The binder covers a patch of β-strands and the loops around them on a type II secretion system protein from an unclassified Acaryochloris. The strands expose a tyrosine and a tryptophan, while the loops offer a mixture of backbone groups, polar side chains and small hydrophobic surfaces. The target sequence may represent a single domain of the protein.

Target: MSWLNQKKVDDALAKIEGAIKETQREAIKRSRDCTVTIPKGIDQTLTGNCLVTGNRTIEDVTIYYSYSTTPRNISFDFKGLNTPPGTTLWVSIPNSGVKPKCLAISTGIGLMRTGNYDLGAGECIRP

Starting design, an 87-residue minibinder: MKKEKFKLSKKEKSQVNHLGFDVFVLVRKEGIKDVQKAVDEVLEKNKDKISDEAMKALRYFLKTIKLPKKQDEFFKKVEKFLKENVN

Computed backbone of the complex, before any changes:
């Protein structure tokens, strides 16, 4: 049973990663600033000015990040550089036993990494 | 919020937020009717990962609010709690 929930979590993170990478790629291609908005919570829709195929919905999986109630905006300039601040987010399914998955984006060059989120340590740990 | 105060690390504040929202999802999306039962389930599954102080803070928070129906209202309430009732 947790295998299916783990797949949902993994697929949700992949969708988020794809939207972020598309936003970066489109900023370079279009020579303009691009932003993707990633709301905290469950059943959230990713929006952005450069999502070519439109909005993306993350169903059944929760999106977490800092204490802020403001949706996380992740922006790239025409060089593909991530404008501050950097972002760490993670996804999970409550009370399911899944391993939460996370991604982190550094400010500047926009180096993005994924991993397993360690709730005890409060960190995105590379696999 | 009442003036009960908790001393939580930055990590523990994040855990209160995360696990509090897990309770919200169990009640509002999964249909568990008893909020206290949902609190007990979330805390039992995570007891080896959080401190007693963080558990006390989360129980106090969820006991002192009326659980909102909308998730953005839930996030506003937990943010206020962490600002007002935590070091």
């Amino acid at each position: 049973m947790s295998w299916l929930n783990q797949k949902k979590v993994d697929d949700a993170l992949a969708k988020i990663e794809g939207a972020i990478k598309e936003t970066q790629r489109e900023a370079i291609k279009r020579s303009r600033d691009c932003t993707v908005t990633i709301p905290k919570g469950i059943d959230q829709t990713l929006t952005g000015n450069c999502l070519v195929t439109g909005n993306r919905t993350i169903e059944d999986v929760t999106i977490y990040y800092s204490y802020s109630t403001t949706p996380r905006n992740i922006s790239f300039d025409f060089k593909g550089l991530n404008t501050p601040p950097g972002t760490t987010l993670w996804v999970s399914i409550p009370n399911s036993g899944v391993k939460p998955k996370c991604l982190a984006i550094s400010t500047g060059i926009g180096l993005m990494r994924t991993g397993n989120y360690d709730l005890g340590a409060g960190e995105c740990i590379r696999p | 919020m009442k003036k009960e105060k908790f001393k939580l690390s930055k990590k523990e504040k994040s855990q209160v937020n995360h696990l509090g929202f897990d309770v919200f999802v169990l009640v509002r999306k999964e249909g568990i009717k008893d909020v206290q039962k949902a609190v007990d389930e979330v805390l039992e599954k995570n007891k080896d990962k959080i401190s007693d102080e963080a558990m006390k803070a989360l129980r106090y928070f969820l006991k002192t609010i009326k659980l909102p129906k909308k998730q953005d209202e839930f996030f506003k309430k937990v943010e206020k709690f962490l600002k007002e009732n935590v070091n």

At the outset, helix 1 of the binder makes most of the contacts, with additions from helices 2 and 4. Each variant is compared with the parent, meaning the best design up to that point. All structures and outcomes here come from prediction, and no affinity has been measured.

## Variant 1: positions 13 and 29

With lysine 13 to leucine and lysine 29 to alanine, both in helix 1, computed binding goes down. In the parent, Lys13 has no lasting contact with the target, whereas Lys29 lies against the target's Ile42 and forms a salt bridge with its Asp43. Alanine offers neither the reach nor the charge for this. The variant cannot be placed reliably on the target, and although Lys29 is the likelier cause, the mutations are not separated.

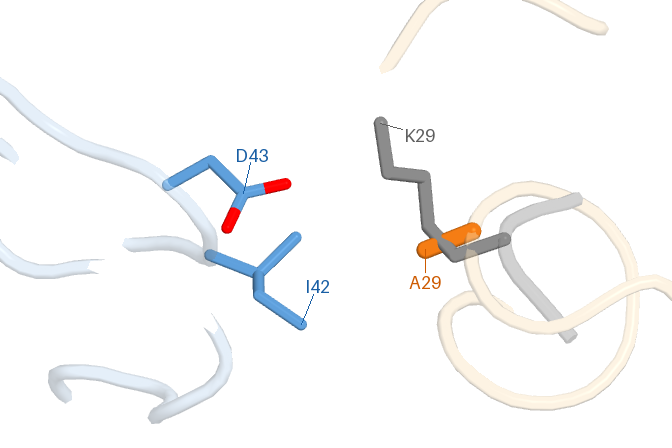
Lysine 29 to alanine, overlaid on the parent's pose near target Ile42 and Asp43, with the old side chain gray, the new one orange and target residues blue. Only one of the repeated predictions is pictured each time, with dashes for its possible hydrogen bonds; the text follows the consensus of the predictions, so the two can differ.

## Variant 2: position 29

Lysine 29 to glutamine, on its own, is expected to give a weaker binder. Again no dependable pose emerges. Glutamine keeps much of lysine's length and can form hydrogen bonds, but it cannot make a salt bridge with the target's Asp43. Together with the previous variant, this suggests that the positive charge is useful here. The starting design remains the parent.

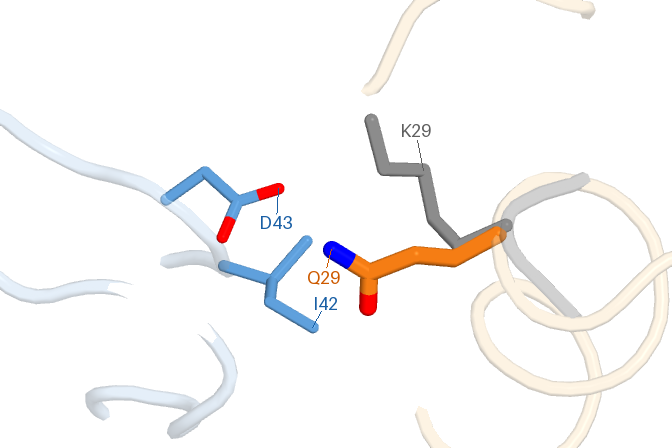
Lysine 29 to glutamine, overlaid on the parent's pose beside target Ile42 and Asp43.

## Variant 3: position 18

The modelled interface deteriorates when the mutation is histidine 18 to lysine. The binder's His18 sits in the middle of the helix 1 contact face, resting against the target's Tyr64, Trp90 and Leu119 and hydrogen bonding to Trp90. With lysine, the placement becomes uncertain. A flexible, charged chain is probably a poor substitute for a compact polar ring among these aromatic and aliphatic groups.

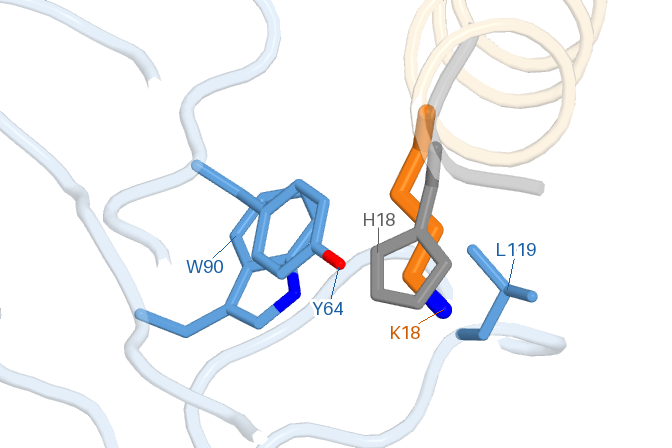
Histidine 18 to lysine, with target Tyr64, Trp90 and Leu119.

## Variant 4: position 17

Asparagine 17 to glutamine makes computed binding go up sharply. Asn17, in helix 1, only grazes the target's Lys40. Glutamine carries the same amide one methylene further out and forms a hydrogen bond with that lysine. The binder's Glu79, in helix 4, also gains a salt bridge to Lys40. The extra reach plausibly lets both helices engage the same target loop. This variant becomes the parent, and Gln17 is carried forward.

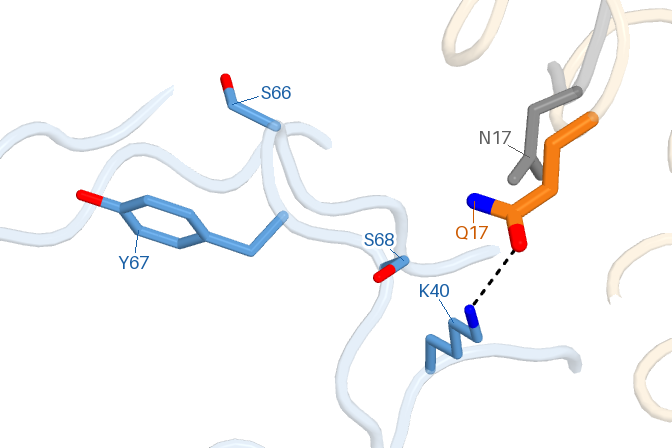
Asparagine 17 to glutamine, with target Lys40, Ser66, Tyr67 and Ser68.

## Variant 5: position 11

After lysine 11 to glutamate, the design is expected to be a weaker binder. Lys11, early in helix 1, hydrogen bonds to the backbone of the target's Gly120. Glu11 gives up that bond and merely brushes the target's Tyr67. Lysine can donate a hydrogen bond to a backbone carbonyl and a carboxylate cannot, which may account for the loss.

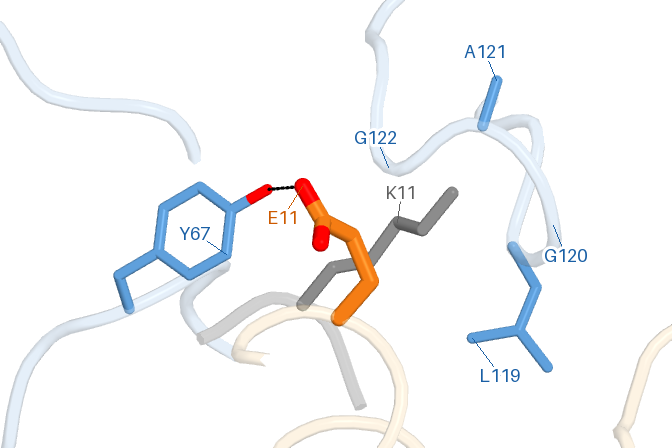
Lysine 11 to glutamate, with target Tyr67, Leu119, Gly120, Ala121 and Gly122.

## Variant 6: positions 19 and 71

Combining leucine 19 to lysine with glutamine 71 to arginine makes the modelled interface deteriorate severely. In the parent, Leu19 of helix 1 is only just in contact with the target's Leu119. Gln71 of helix 4 hydrogen bonds to the backbone of the target's Ile42 and to its Gln44. The variant has no trustworthy pose. Arginine is longer than glutamine and cannot accept hydrogen bonds through its side chain, while Lys19 adds charge near a hydrophobic group, so either mutation could be responsible.

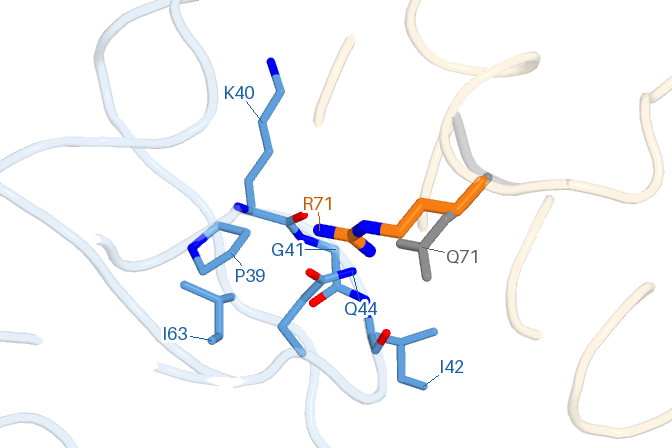
Glutamine 71 to arginine, overlaid on the parent's pose with target Pro39, Lys40, Gly41, Ile42, Gln44 and Ile63.

## Variant 7: position 18

Computed binding goes down steeply with histidine 18 to tyrosine. In the current parent, His18 lies against the target's Tyr64 and Trp90 and hydrogen bonds to the backbone of its Tyr65. The variant adopts a different pose, in which the binder's Tyr18 meets the target's Gly41, Thr62 and Tyr64, away from Trp90. Aromatic character alone is apparently not enough. The larger ring may be unable to reproduce histidine's fit and hydrogen bonding.

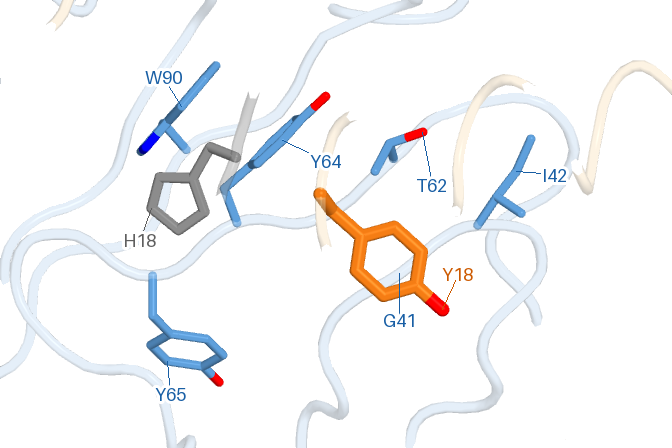
Histidine 18 to tyrosine, with target Gly41, Ile42, Thr62, Tyr64, Tyr65 and Trp90.

## Variant 8: position 21

Phenylalanine 21 to tyrosine is expected to make a much weaker binder. The binder's Phe21, about a turn beyond His18, nestles against the target's Gly41, Ile42, Thr62 and Tyr64. Adding a hydroxyl leaves the complex without a convincing arrangement. One possible reading is that, as this parent sits, the tip of the ring has no room or no partner for a polar group.

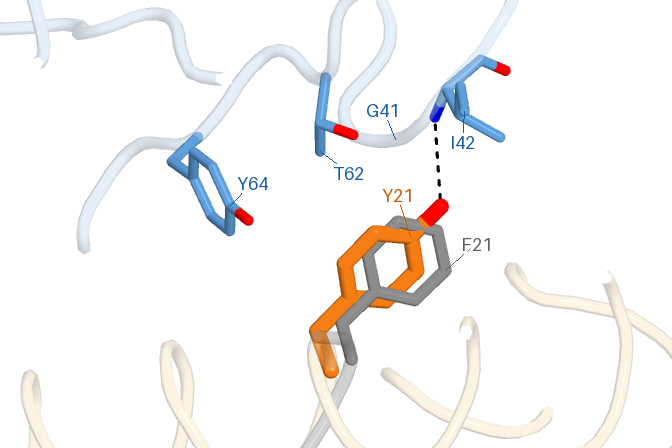
Phenylalanine 21 to tyrosine, with target Gly41, Ile42, Thr62 and Tyr64.

## Variant 9: position 18

With histidine 18 to isoleucine, the modelled interface deteriorates greatly. The pose shifts, and Ile18 touches the target's Lys40, Gly41 and Tyr64, giving up the contact with Trp90 and the hydrogen bond to the Tyr65 backbone. The losses spread along helix 1. Lys11 lets go of the target's Gly120, Phe21 leaves its Ile42, and Lys29 loses the salt bridge it makes in this parent with the target's Asp60. Charged, larger aromatic and branched aliphatic replacements have all fared worse than histidine, suggesting that its small, hydrogen-bonding ring helps position the whole helix.

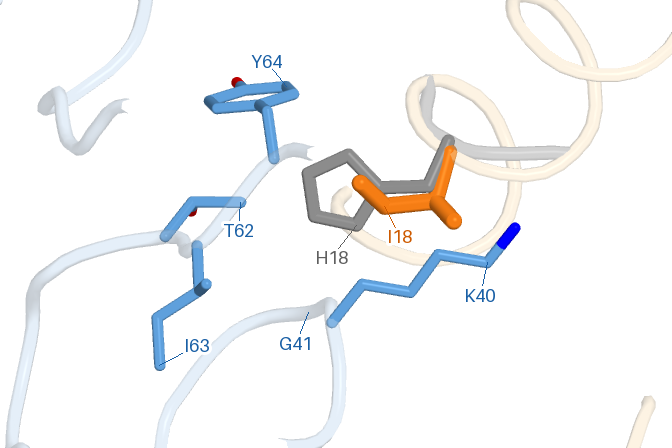
Histidine 18 to isoleucine, with the parent overlaid on the new pose beside target Lys40, Gly41, Thr62, Ile63 and Tyr64.

## Variant 10: positions 17 and 22

Glutamine 17 to arginine together with aspartate 22 to asparagine sends computed binding far down. In the parent, Gln17 hydrogen bonds to the target's Lys40, while Asp22 hydrogen bonds to its Tyr64 and rests on its Pro94. No reliable pose is found for the variant. Arginine would set a positive charge next to Lys40, and asparagine removes the charge from the partner of Tyr64. Repulsion from Lys40 is a reasonable suspicion, but this pair cannot establish it.

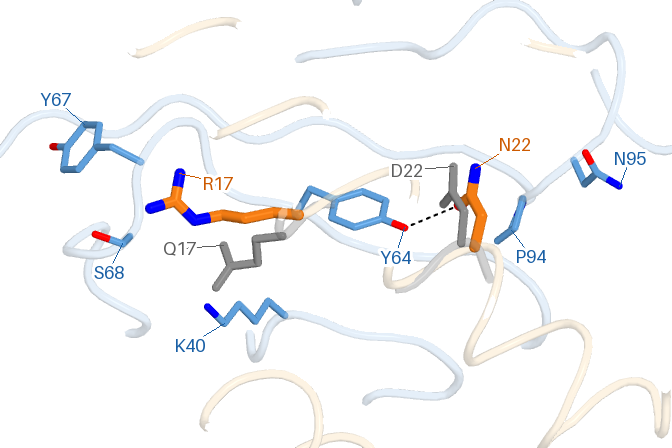
Aspartate 22 to asparagine and glutamine 17 to arginine, with target Lys40, Tyr64, Tyr67, Ser68, Pro94 and Asn95.

## Variant 11: position 71

A far weaker binder is expected from glutamine 71 to tyrosine. The parent's hydrogen bonds from this position to the target's Ile42 backbone and Gln44 give way to a complex with no well-defined placement. This time the mutation at 71 stands alone, so the position evidently matters. A rigid, bulky ring probably cannot present polar groups where the flexible amide does.

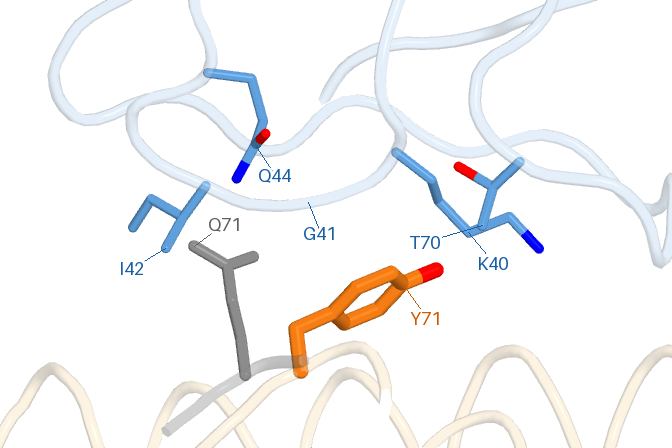
Glutamine 71 to tyrosine, with target Lys40, Gly41, Ile42, Gln44 and Thr70.

## Variant 12: positions 26 and 71

The modelled interface deteriorates markedly under leucine 26 to isoleucine and glutamine 71 to isoleucine. The pose is again unresolved. Leu26, in helix 1, lies against the target's Asn95, and isoleucine would move its branch closer to the backbone. At 71, isoleucine has no polar group to offer the target's Ile42 backbone or Gln44. The result fits a need for glutamine there, though a contribution from position 26 cannot be excluded.

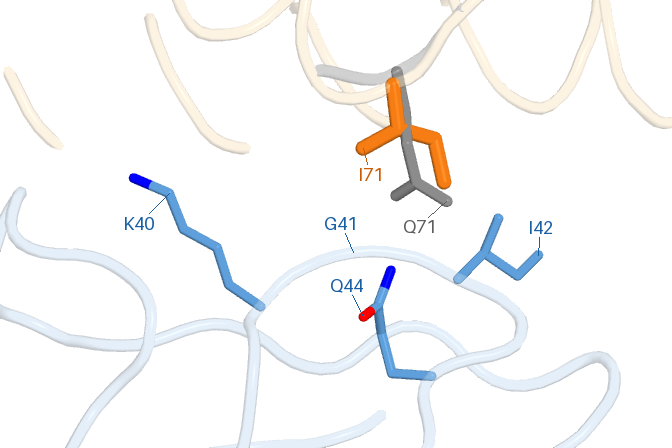
Glutamine 71 to isoleucine, overlaid on the parent's pose with target Lys40, Gly41, Ile42 and Gln44.

## Variant 13: position 14

On changing serine 14 to glycine, computed binding goes up. Ser14, in helix 1, skims the target's Tyr65 and Ser66, whereas Gly14 lightly meets its Trp90 and Leu119 in a shifted pose. The binder's His18 trades its bond to the Tyr65 backbone for one to Trp90 and regains contact with Leu119. The binder's Gln15 gains a hydrogen bond to the target's Gly120 backbone as Lys11 loses its own, and Phe21 moves off the target's Gly41.

Glycine usually costs a helix some stability and makes little contact here, so the benefit is probably indirect. Removing the side chain may let the helix settle toward Trp90 and Leu119. This variant, carrying Gly14 and Gln17, is the new parent.

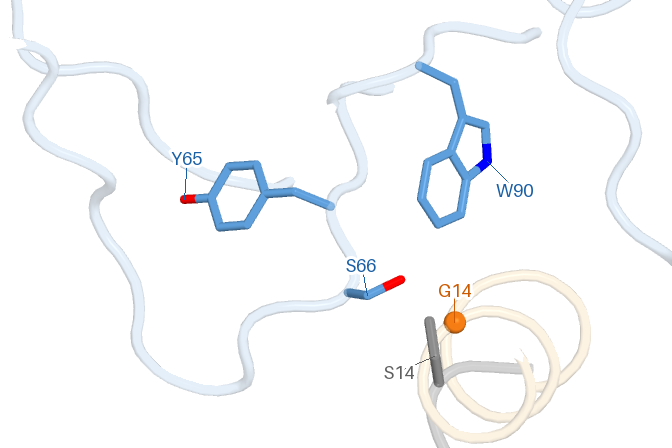
Serine 14 to glycine, with target Tyr65, Ser66 and Trp90.

## Variant 14: positions 21 and 22

The modelled interface improves with phenylalanine 21 to tyrosine and aspartate 22 to asparagine. In this parent, Phe21 contacts the target's Ile42, Thr62, Tyr64 and Pro94, and Tyr21 keeps all but Ile42. Asn22 behaves like Asp22, resting on the target's Pro94 and Asn95 with a backbone hydrogen bond to Asn95. Elsewhere, the binder's Glu79 gains contact with the target's Thr69. These small differences do not clearly explain the gain, and neither mutation can be credited alone.

Both appeared in variants that fared much worse, Tyr21 by itself and Asn22 alongside Arg17. Since then, ring 21 has moved away from the target's Gly41, and residue 22 has stopped hydrogen bonding to its Tyr64. The shifted pose may therefore accommodate a hydroxyl at one position and a neutral amide at the other. Both mutations pass into the parent.

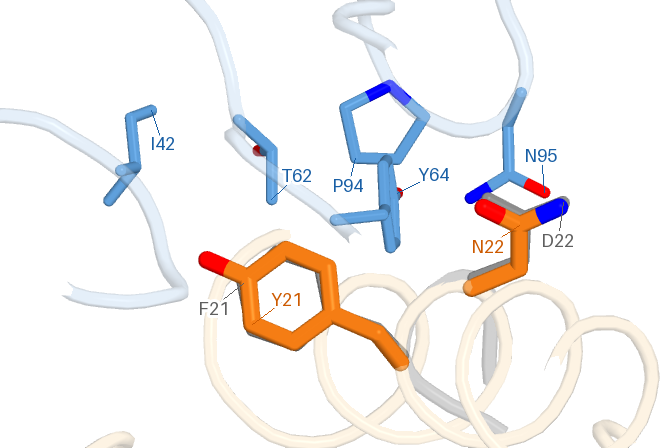
Phenylalanine 21 to tyrosine and aspartate 22 to asparagine, with target Ile42, Thr62, Tyr64, Pro94 and Asn95.

## Variant 15: position 79

Glutamate 79 to lysine is expected to produce a considerably weaker binder. From helix 4, Glu79 lies along the target's Ser68 and Thr69 and hydrogen bonds to Thr69. Lys79 keeps no consistent contact, and the binder takes a different pose. Reversing the charge removes a hydrogen bond acceptor and may also repel the target's nearby Lys40.

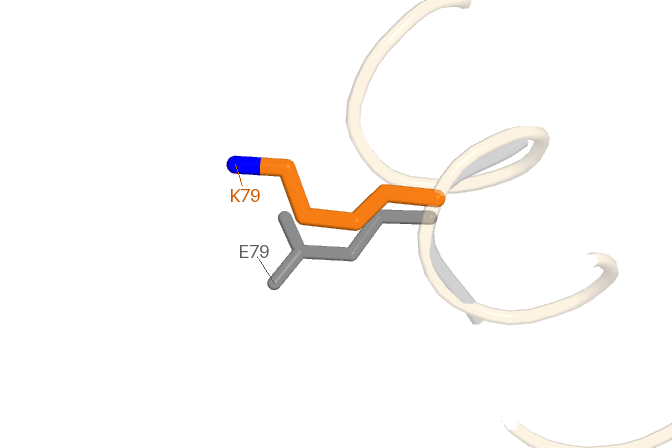
Glutamate 79 to lysine, with the parent overlaid on the new pose and no target residue near enough to be drawn.

## Variant 16: position 82

Leucine 82 to isoleucine leaves computed binding essentially unchanged. Both side chains, a turn further along helix 4, rest on the target's Ser68. This contact seems indifferent to where the side chain branches. The parent keeps Leu82.

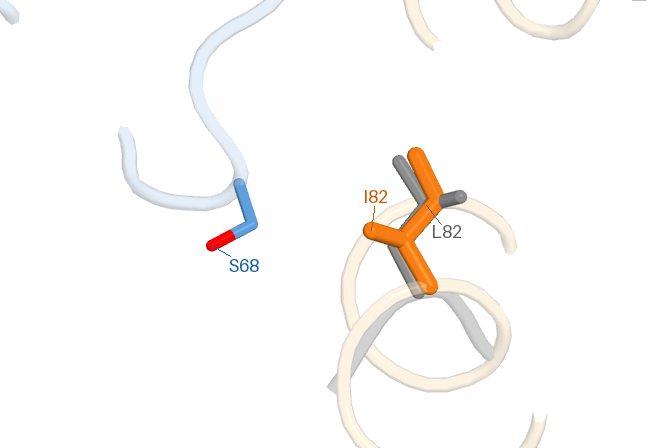
Leucine 82 to isoleucine, with target Ser68.

## Variant 17: positions 75 and 79

With phenylalanine 75 to tyrosine and glutamate 79 to aspartate, computed binding goes down. The binder's Tyr75 covers the target's Lys40 and Gly41 as Phe75 does. The shorter Asp79 stays on the target's Ser68 and forms a salt bridge with its Lys40, but loses Thr69. In helix 1, Lys10 also loses its packing and backbone hydrogen bond with the target's Ser66. The new salt bridge apparently does not make up for these losses, although the effects of the two mutations cannot be told apart.

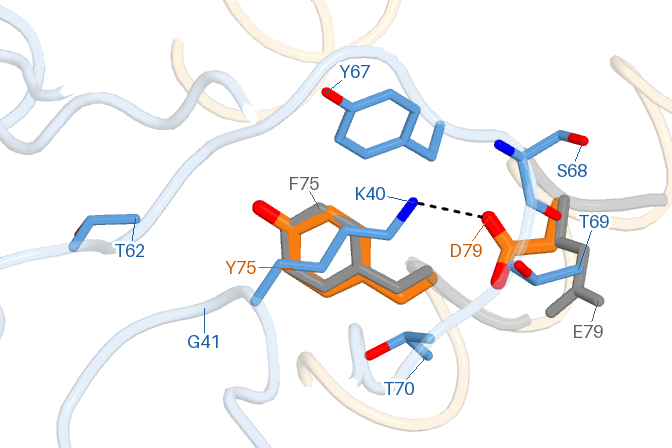
Glutamate 79 to aspartate and phenylalanine 75 to tyrosine, with target Lys40, Gly41, Thr62, Tyr67, Ser68, Thr69 and Thr70.

## The resulting design

The best design overall is variant 14, which differs from the start by serine 14 to glycine, asparagine 17 to glutamine, phenylalanine 21 to tyrosine and aspartate 22 to asparagine. Its interface is predicted with confidence, and it is expected to be a much stronger binder than the starting design.

Final sequence: MKKEKFKLSKKEKGQVQHLGYNVFVLVRKEGIKDVQKAVDEVLEKNKDKISDEAMKALRYFLKTIKLPKKQDEFFKKVEKFLKENVN

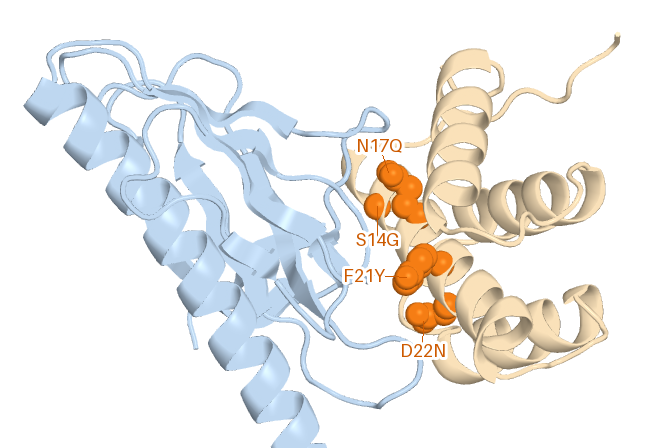
The whole final complex, with the target pale blue, the binder pale orange and the side chains that differ from the start as orange spheres.

## What this target wants

The predictions favor a helix lying across the target's Tyr64 and Trp90, with histidine at binder position 18 packing against both and hydrogen bonding to Trp90. Glutamine at 17 reaches the target's Lys40 and Ser66 backbone. Glycine is preferred to serine at 14, and in the resulting pose the binder's Gln15 bonds to the backbone of the target's Leu119 and Gly120. Position 21 suits an aromatic ring over the target's Thr62, Tyr64 and Pro94. Tyrosine is favored there only in the design that also carries Gly14 and Asn22, the latter resting on the target's Pro94 and Asn95.

On helix 4, the predictions favor glutamine at 71 for the target's Ile42 backbone and glutamate at 79 for its Ser68 and Thr69. The binder's Phe75 covers the target's Lys40 and Gly41, and either leucine or isoleucine serves at 82.

They disfavor lysine, tyrosine or isoleucine at 18, tyrosine at 71 and lysine at 79. Arginine at 17 and arginine or isoleucine at 71 are also suspect, though tested only in pairs. Lysine is the safer choice at 11 and 29, on evidence from earlier poses. Because small mutations can move this helix, a substitution that scores poorly in one pose may deserve another test once the pose has changed.